Q: A binder for this site on Streptomyces chorismate-pyruvate lyase has to cover exposed hydrophobic side chains on a β-sheet while accommodating the charged arginines around them.

The target is: MPVRSLRAAAFGTEVFDITGGATLTERIADFASPLTRMLLSGDGLTTTALHALTGAAPRVRLLRADRIPAGRAGRPVPALLEIGEEQDVLARHSALTGPGGRWLSVNQVVARDDLLPGIRPLLADGRLPIGAALHAAGTGHRRTVLDVGRRRWPSGEPACYKTYLLWHGDRPLVLVNELFHPSLVSP

The starting minibinder, 69 residues long, is: MEEALKLLDKAEKSGKLDEEFAEEMKKVLKKSDSMDAKEYVLVKLWIYQQFMGSKLTEEDMKKFRKALK

Predicted complex (target, then binder):
């Protein structure tokens, strides 16, 4: 099997690139903090976990929302969502914040709107985290963790991330990347 | 603060940032020098670099991080 080069000399990181080589279990085990390992391994609602960690329900701060071709949302996005490169997706960047406006995470969401017609207004509104918005729309969604790893927080410190897929039945619906603030979640 | 404003001007003039984005970020920094304002600008620059077809390099981002510390 060829060794994957994950931008060995690159500046910036494509958010939805999936780390090759080691299994998820092996990559999660590489994190020293048990809290980090629990958070990265979970397939439940991150907002519930962050609520427990901080003592308050996280608030959503919308940073950017666009409708763009899937290929522009990230190179692996069309394959992961099982759509063509030119099919439009809803792309959303948001932060989850805690008490005092503390930054808890920065999140990227890429969603199809052709399988669940009500999702567009919920994502555009920006008042709900994606998991809560989908739950409110009356649909249960299986989650599959695709990747965990380390990236830099925008201010430069090491941070950890989780990438996962939300399903609508057997069809992929939403890609999510969550980058956790290193003061909250040890990388 | 002044260094960050200069970096935004330089990046816009060299075509690495569009004018509207650079002006928006400068307005945020001129309104407040709080840590929240600085972190907001860094997050927005990071999003721009990653997703807007940006010519911002990692060296550019290191300069912004230093200036917004």
């Amino acid at each position: 099997m060829p060794v994957r080069s994950l931008r060995a000399a690159a500046f910036g990181t494509e958010v939805f690139d999936i780390t090759g080589g080691a299994t998820l279990t092996e990559r999660i085990a590489d994190f020293a903090s048990p809290l980090t390992r629990m958070l990265l391994s979970g397939d439940g609602l991150t907002t519930t976990a962050l609520h427990a960690l901080t003592g308050a329900a996280p608030r959503v701060r919308l940073l950017r929302a666009d409708r763009i071709p899937a290929g522009r949302a990230g190179r692996p996005v069309p394959a992961l969502l099982e759509i063509g490169e030119e099919q439009d997706v809803l792309a959303r960047h948001s932060a989850l914040t805690g008490p005092g406006g503390r930054w808890l995470s920065v999140n990227q969401v890429v969603a199809r709107d052709d399988l669940l017609p009500g999702i567009r207004p919920l994502l555009a509104d920006g008042r709900l985290p994606i998991g809560a918005a989908l739950h409110a729309a009356g649909t249960g969604h299986r989650r599959t963790v695709l990747d965990v790893g380390r990236r830099r927080w925008p201010s430069g410190e090491p941070a950890c991330y989780k990438t996962y897929l939300l399903w609508h039945g057997d069809r992929p619906l939403v890609l999510v990347n969550e980058l956790f603030h290193p003061s909250l979640v040890s990388p | 603060m002044e260094e960050a404003l200069k970096l935004l001007d330089k990046a816009e003039k060299s075509g690495k940032l569009d004018e509207e984005f650079a002006e928006e970020m400068k307005k945020v920094l001129k309104k407040s020098d709080s840590m929240d304002a600085k972190e907001y600008v860094l997050v927005k620059l990071w999003i721009y670099q990653q997703f807007m077809g940006s010519k911002l390099t990692e060296e550019d981002m290191k300069k912004f991080r230093k200036a917004l510390k």

How do they meet?

A: The binder lays its third helix across the target's strands, with further contacts from the following loop and fourth helix. Every structure, gain and loss described here is a computational estimate, not a measurement.

Q: What does Tyr40Phe + Glu58Leu do to the binder?

A: Tyr40, in helix 3, rests against target Arg61, Leu63 and Trp103, while Glu58, in helix 4, grazes target Phe11. The pair is predicted to be deleterious. No reliable binding arrangement emerges, so the structure cannot say whether the missing hydroxyl or the missing charge matters.

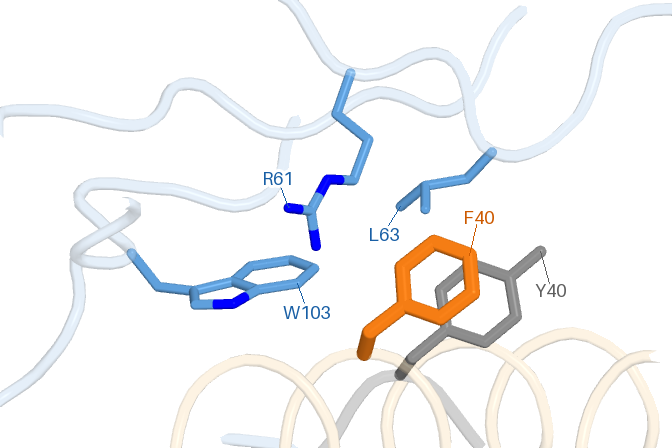
Tyr40Phe is shown with the old side chain gray, the new one orange, and target Arg61, Leu63 and Trp103 blue. Throughout, dashed lines are the polar contacts of just the one model drawn; the text goes by what most predictions agree on, which may be fewer bonds.

Q: And Lys44Ile + Ile47Tyr?

A: In helix 3, Lys44 hydrogen-bonds to the backbone of target Leu63, and Ile47 touches Leu63 and His93. The result is a large predicted loss, with the binder's placement uncertain. Isoleucine's side chain cannot donate that bond, and tyrosine may be too bulky at 47.

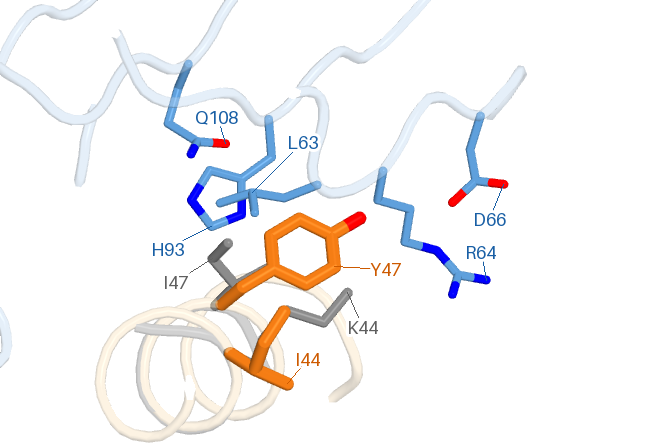
Lys44Ile + Ile47Tyr appears with target Leu63, Arg64 and His93.

Q: What about Glu58Lys + Arg65Lys?

A: Glu58 is peripheral, whereas Arg65, also in helix 4, lies against the target loop at Ser155 and Gly156. This design is predicted to bind more weakly, and its contacts are unresolved. Added positive charge may suit an arginine-rich site poorly, or lysine may fail to replace arginine's flat guanidinium group.

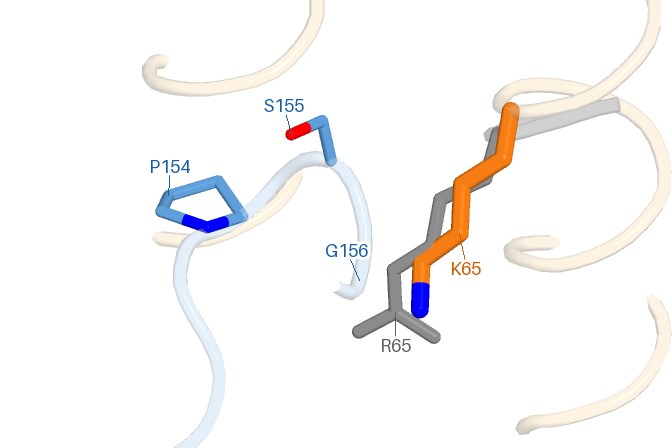
Arg65Lys is drawn beside target Pro154, Ser155 and Gly156.

Q: How does Glu39Arg + Lys44Ser fare?

A: Glu39, in helix 3, touches target Trp103 and hydrogen-bonds to Trp153, while Lys44 reaches the target's Leu63 backbone. The combination is computed to be strongly unfavorable. There is no dependable geometry, but arginine cannot accept a hydrogen bond as glutamate does, and serine is probably too short to stand in for lysine.

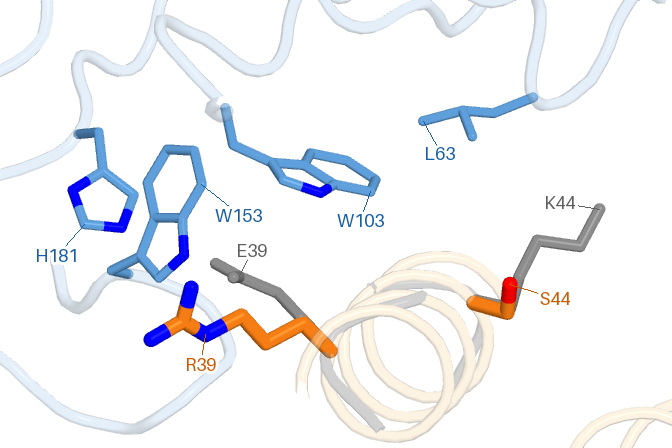
Glu39Arg + Lys44Ser is laid onto the earlier design's pose, with target Leu63, Trp103 and Trp153.

Q: What happens with Gln50Lys + Glu58Leu?

A: Gln50, late in helix 3, hydrogen-bonds to the backbone of target Thr13, and Glu58 skims target Phe11. The pair is predicted to be very harmful, leaving no well-defined complex. Both mutations make the binder more positive, which the target's arginines might disfavor.

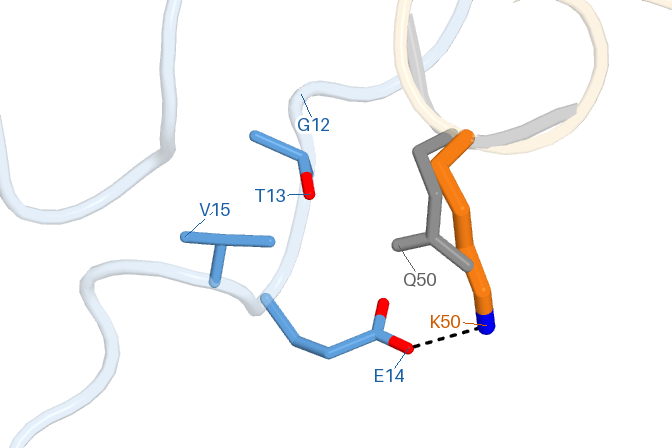
Gln50Lys is shown with target Gly12, Thr13, Glu14 and Val15.

Q: And Tyr40Trp + Trp46Phe?

A: Tyr40 covers target Arg61, Leu63 and Trp103, and Trp46, along the same helix, covers target Val106, Pro154 and Leu179. This is a predicted loss. The new contacts are uncertain, though enlarging one ring and shrinking the other could spoil the fit despite keeping both aromatic.

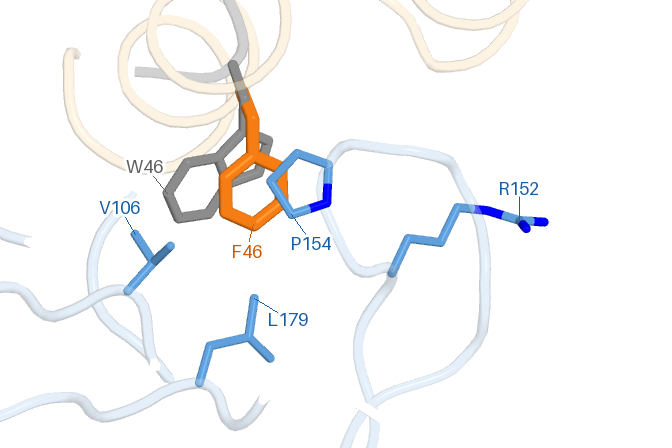
Trp46Phe appears among target Val106, Pro154 and Leu179.

Q: What does Met52Val do?

A: Met52, in the loop after helix 3, leans on target Arg64. The mutation is predicted to be beneficial, making this the best design so far. Val52 meets target Arg72 instead, and binder Phe51 loses contact with target His93. A shorter, branched side chain may restrain the loop usefully, though the contacts alone do not explain the gain.

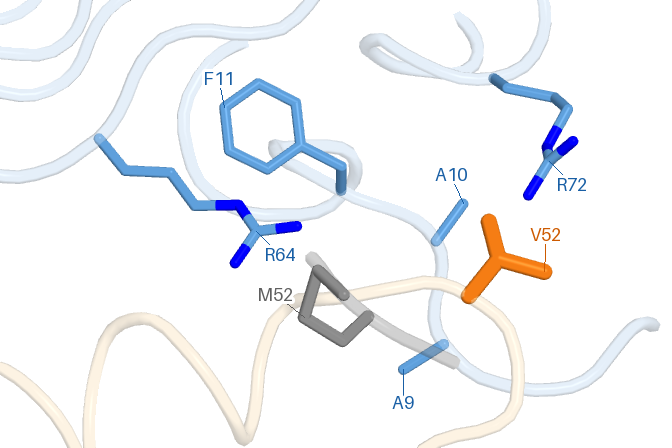
Met52Val is drawn with target Ala10, Arg64 and Arg72.

Q: With Val52 kept, what about Gln50Met + Arg65Val?

A: Gln50 now touches target Val15 and hydrogen-bonds to His93. Arg65 bonds to the backbone of target Pro154 and lies along Ser155 and Gly156. The design is predicted to bind much more weakly, with no trustworthy placement. Losing both polar groups is a plausible cause.

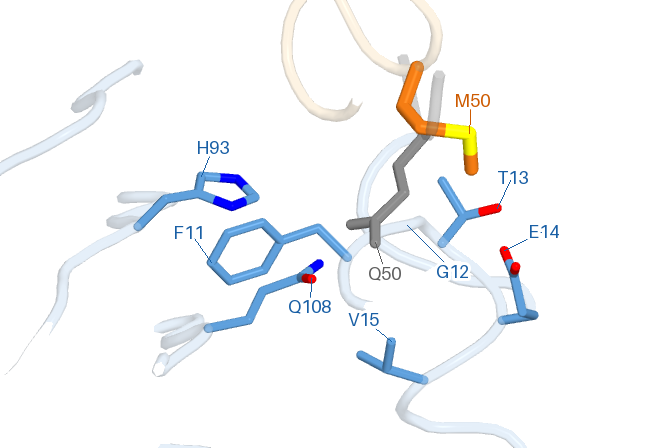
Gln50Met appears with target Val15, His93 and Gln108.

Q: How about Val43Tyr + Gln50Phe?

A: Val43, midway along helix 3, nestles among target Trp103, Val106 and Pro154, and Gln50 bonds to target His93. These mutations are predicted to be strongly deleterious. The complex is too uncertain to read, but two added rings could crowd the interface, and phenylalanine cannot keep glutamine's side-chain bond.

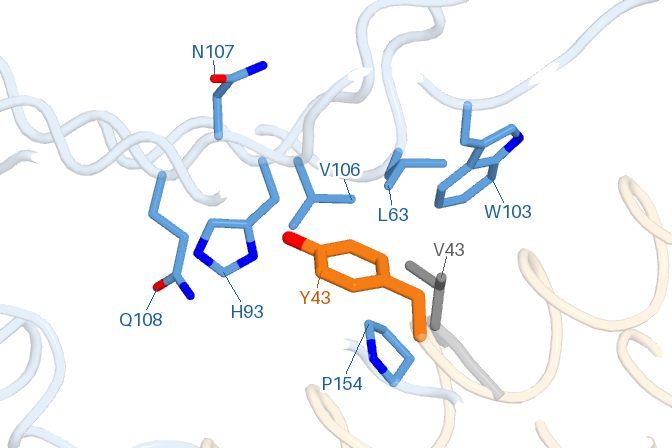
Val43Tyr is shown among target Trp103, Val106 and Pro154.

Q: What comes of Gln49Leu + Gly53Asp?

A: Neither Gln49 in helix 3 nor Gly53 in the loop touches the target consistently. The pair is predicted to be helpful and is carried forward. Leu49 still has no lasting partner and Asp53 only brushes target Leu6, but binder Gln50 and Val52 gain backbone-to-backbone hydrogen bonds with target Gly12 and Ala10, respectively. The benefit may therefore be indirect, through local backbone shape, and could come from either mutation.

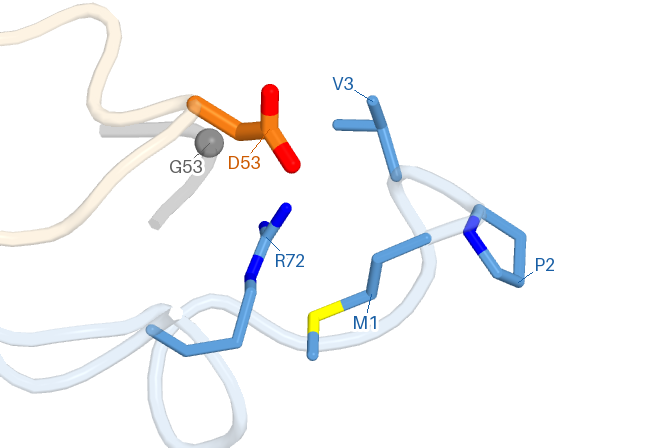
Gly53Asp is drawn with target Met1, Pro2, Val3 and Arg72.

Q: On that background, what does Tyr48Phe + Arg65His do?

A: Tyr48, in helix 3, contacts target Leu6, and Arg65 holds the target loop from Pro154 to Gly156. A large loss is predicted, and the binding mode is unclear. Histidine may not reach the backbone that arginine bonds to, although the lost tyrosine hydroxyl could also matter.

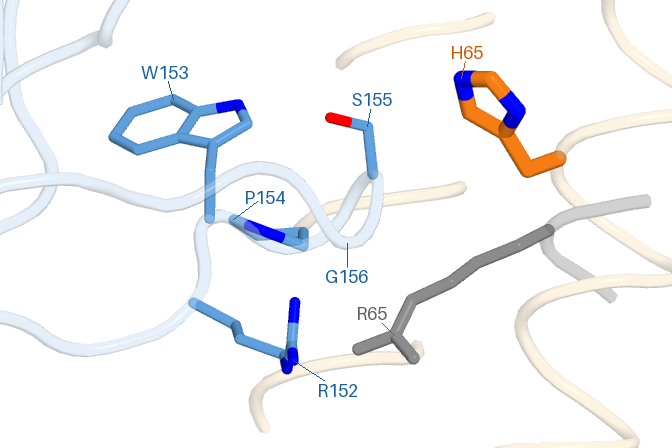
Arg65His appears beside target Pro154, Ser155 and Gly156.

Q: And Ile47Val + Phe51Tyr?

A: Ile47 touches target Leu63 and His93, while Phe51, ending helix 3, touches target Ala9, Phe11 and Arg64. The pair is computed to be unfavorable. Val47 keeps its partners and adds Arg64, and Tyr51 meets target Arg64 and His93 and hydrogen-bonds to Asp66. However, binder Tyr40, Val43 and Trp46 lose target Leu63, Val106 and Leu179, respectively. Although Val43 picks up Leu63, the lost hydrophobic packing may outweigh the new bond.

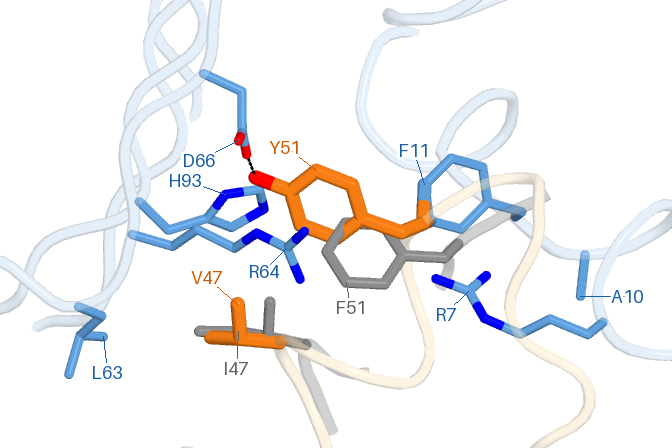
Ile47Val + Phe51Tyr is shown with target Leu63, Arg64, Asp66 and His93.

Q: What is expected of Glu20Tyr + Trp46Glu?

A: Glu20, in helix 2, has no regular target partner, while Trp46 spans target Val106, Pro154 and Leu179. The mutations are predicted to be very harmful. Tyr20 stays unengaged, and Glu46 touches target Phe11 and forms a salt bridge with Arg152. The binder shifts, and its Gln50 loses bonds to target Gly12 and Gln108. A salt bridge probably cannot repay the removal of a large ring from a hydrophobic patch.

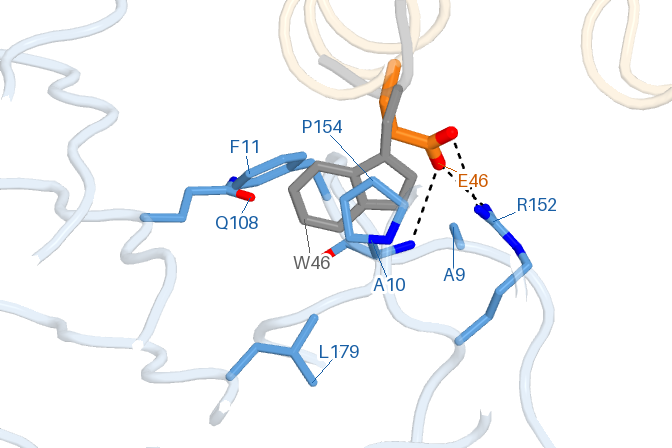
Trp46Glu is drawn with target Phe11, Arg152, Pro154 and Leu179.

Q: What about Trp46Met + Gln50Leu?

A: Trp46 covers that same patch, and Gln50 bonds to target Gln108 and, backbone to backbone, Gly12. Binding is predicted to be much weaker, with no clear docking arrangement. Flexible methionine may be a poor substitute for the broad indole, and leucine lacks glutamine's amide.

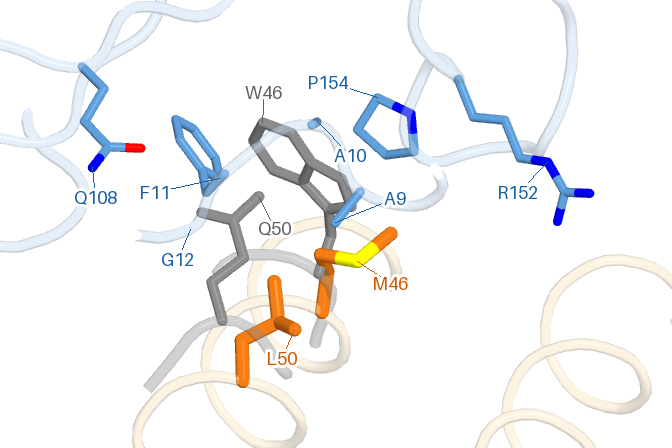
Trp46Met + Gln50Leu appears with target Gly12, Gln108 and Pro154.

Q: How does Val43Thr + Gln50Asn fare?

A: Val43 sits against target Trp103, Val106 and Pro154, and Gln50 has those bonds to Gly12 and Gln108. The pair is computed to be favorable and joins the best design so far. Thr43, similar in shape to valine, keeps the same partners, while Asn50 merely grazes target Leu6 and Arg7. The binder shifts, and its Glu39, Lys44 and Phe51 gain packing against target Trp153, Leu63 and His93, respectively. Phe51 leaves target Arg64, and Val52 loses its bond to target Ala10. Better seating of the helix may outweigh the bonds given up.

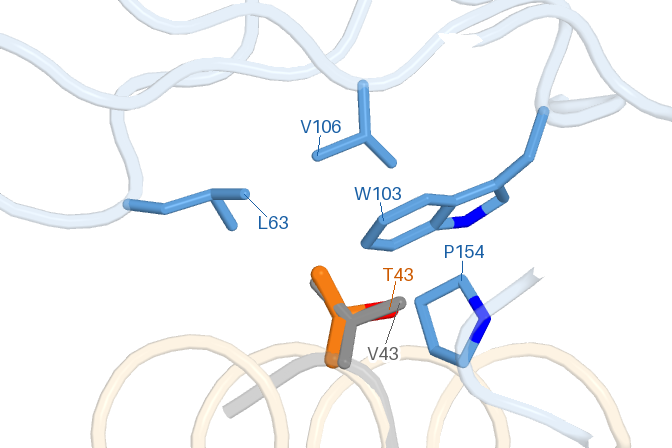
Val43Thr is shown among target Leu63, Trp103, Val106 and Pro154.

Q: From there, what does Met35Glu + Lys62Glu do?

A: Met35 in helix 3 and Lys62 in helix 4 both lack persistent target contacts. This design is predicted to bind more tightly, and both mutations are kept. Glu62 forms a salt bridge with target Arg152, Glu35 remains unengaged, and binder Thr43 loses target Val106. The bridge is a likely contributor, especially as binder Arg65 also lies near Arg152, but the more negative overall charge may help too.

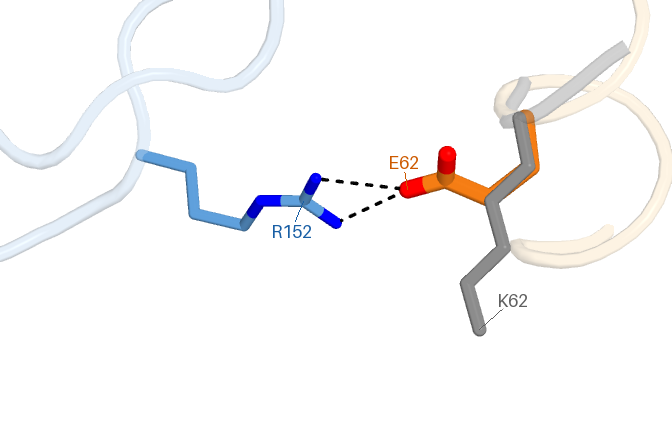
Lys62Glu is drawn with target Arg152.

Q: Which design is best overall?

A: The one carrying Met35Glu + Val43Thr + Gln49Leu + Gln50Asn + Met52Val + Gly53Asp + Lys62Glu. It shows a large predicted gain over the start, and its interface is modelled with confidence.

Its sequence is: MEEALKLLDKAEKSGKLDEEFAEEMKKVLKKSDSEDAKEYVLTKLWIYLNFVDSKLTEEDMEKFRKALK

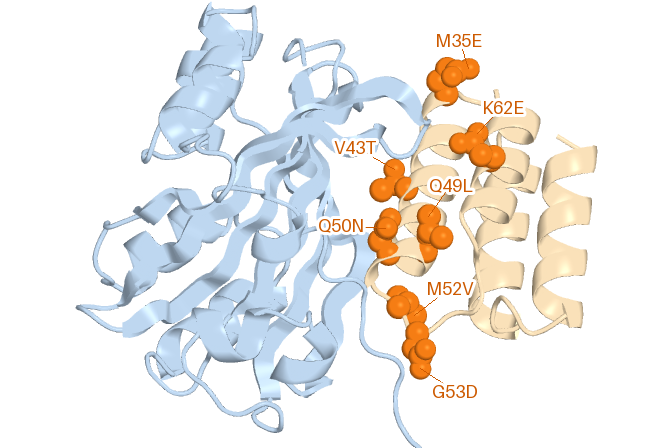
The whole final complex has the target in pale blue, the binder in pale orange, and side chains that differ from the start as orange spheres.

Q: So what does this target want from a binder?

A: The predictions favor a closely fitted, largely hydrophobic face on helix 3. Tyr40 covers target Arg61, Leu63 and Trp103; Trp46 covers target Val106, Pro154 and Leu179; and Ile47 and Phe51 meet target His93. Compact side chains suit binder positions 43 and 52, and a neutral amide suits 50.

Around that face, they favor polar groups with matching partners: Asp36 and Glu62 opposite target Arg61 and Arg152, Glu39 bonded to target Trp153, and the long Lys44 and Arg65 reaching the target's backbone.

They argue against replacing Trp46, shortening 44 or 65, placing rings at 43 or 47, making 50 hydrophobic, or adding positive charge. Those warnings all come from paired mutations, so each position's share remains an inference.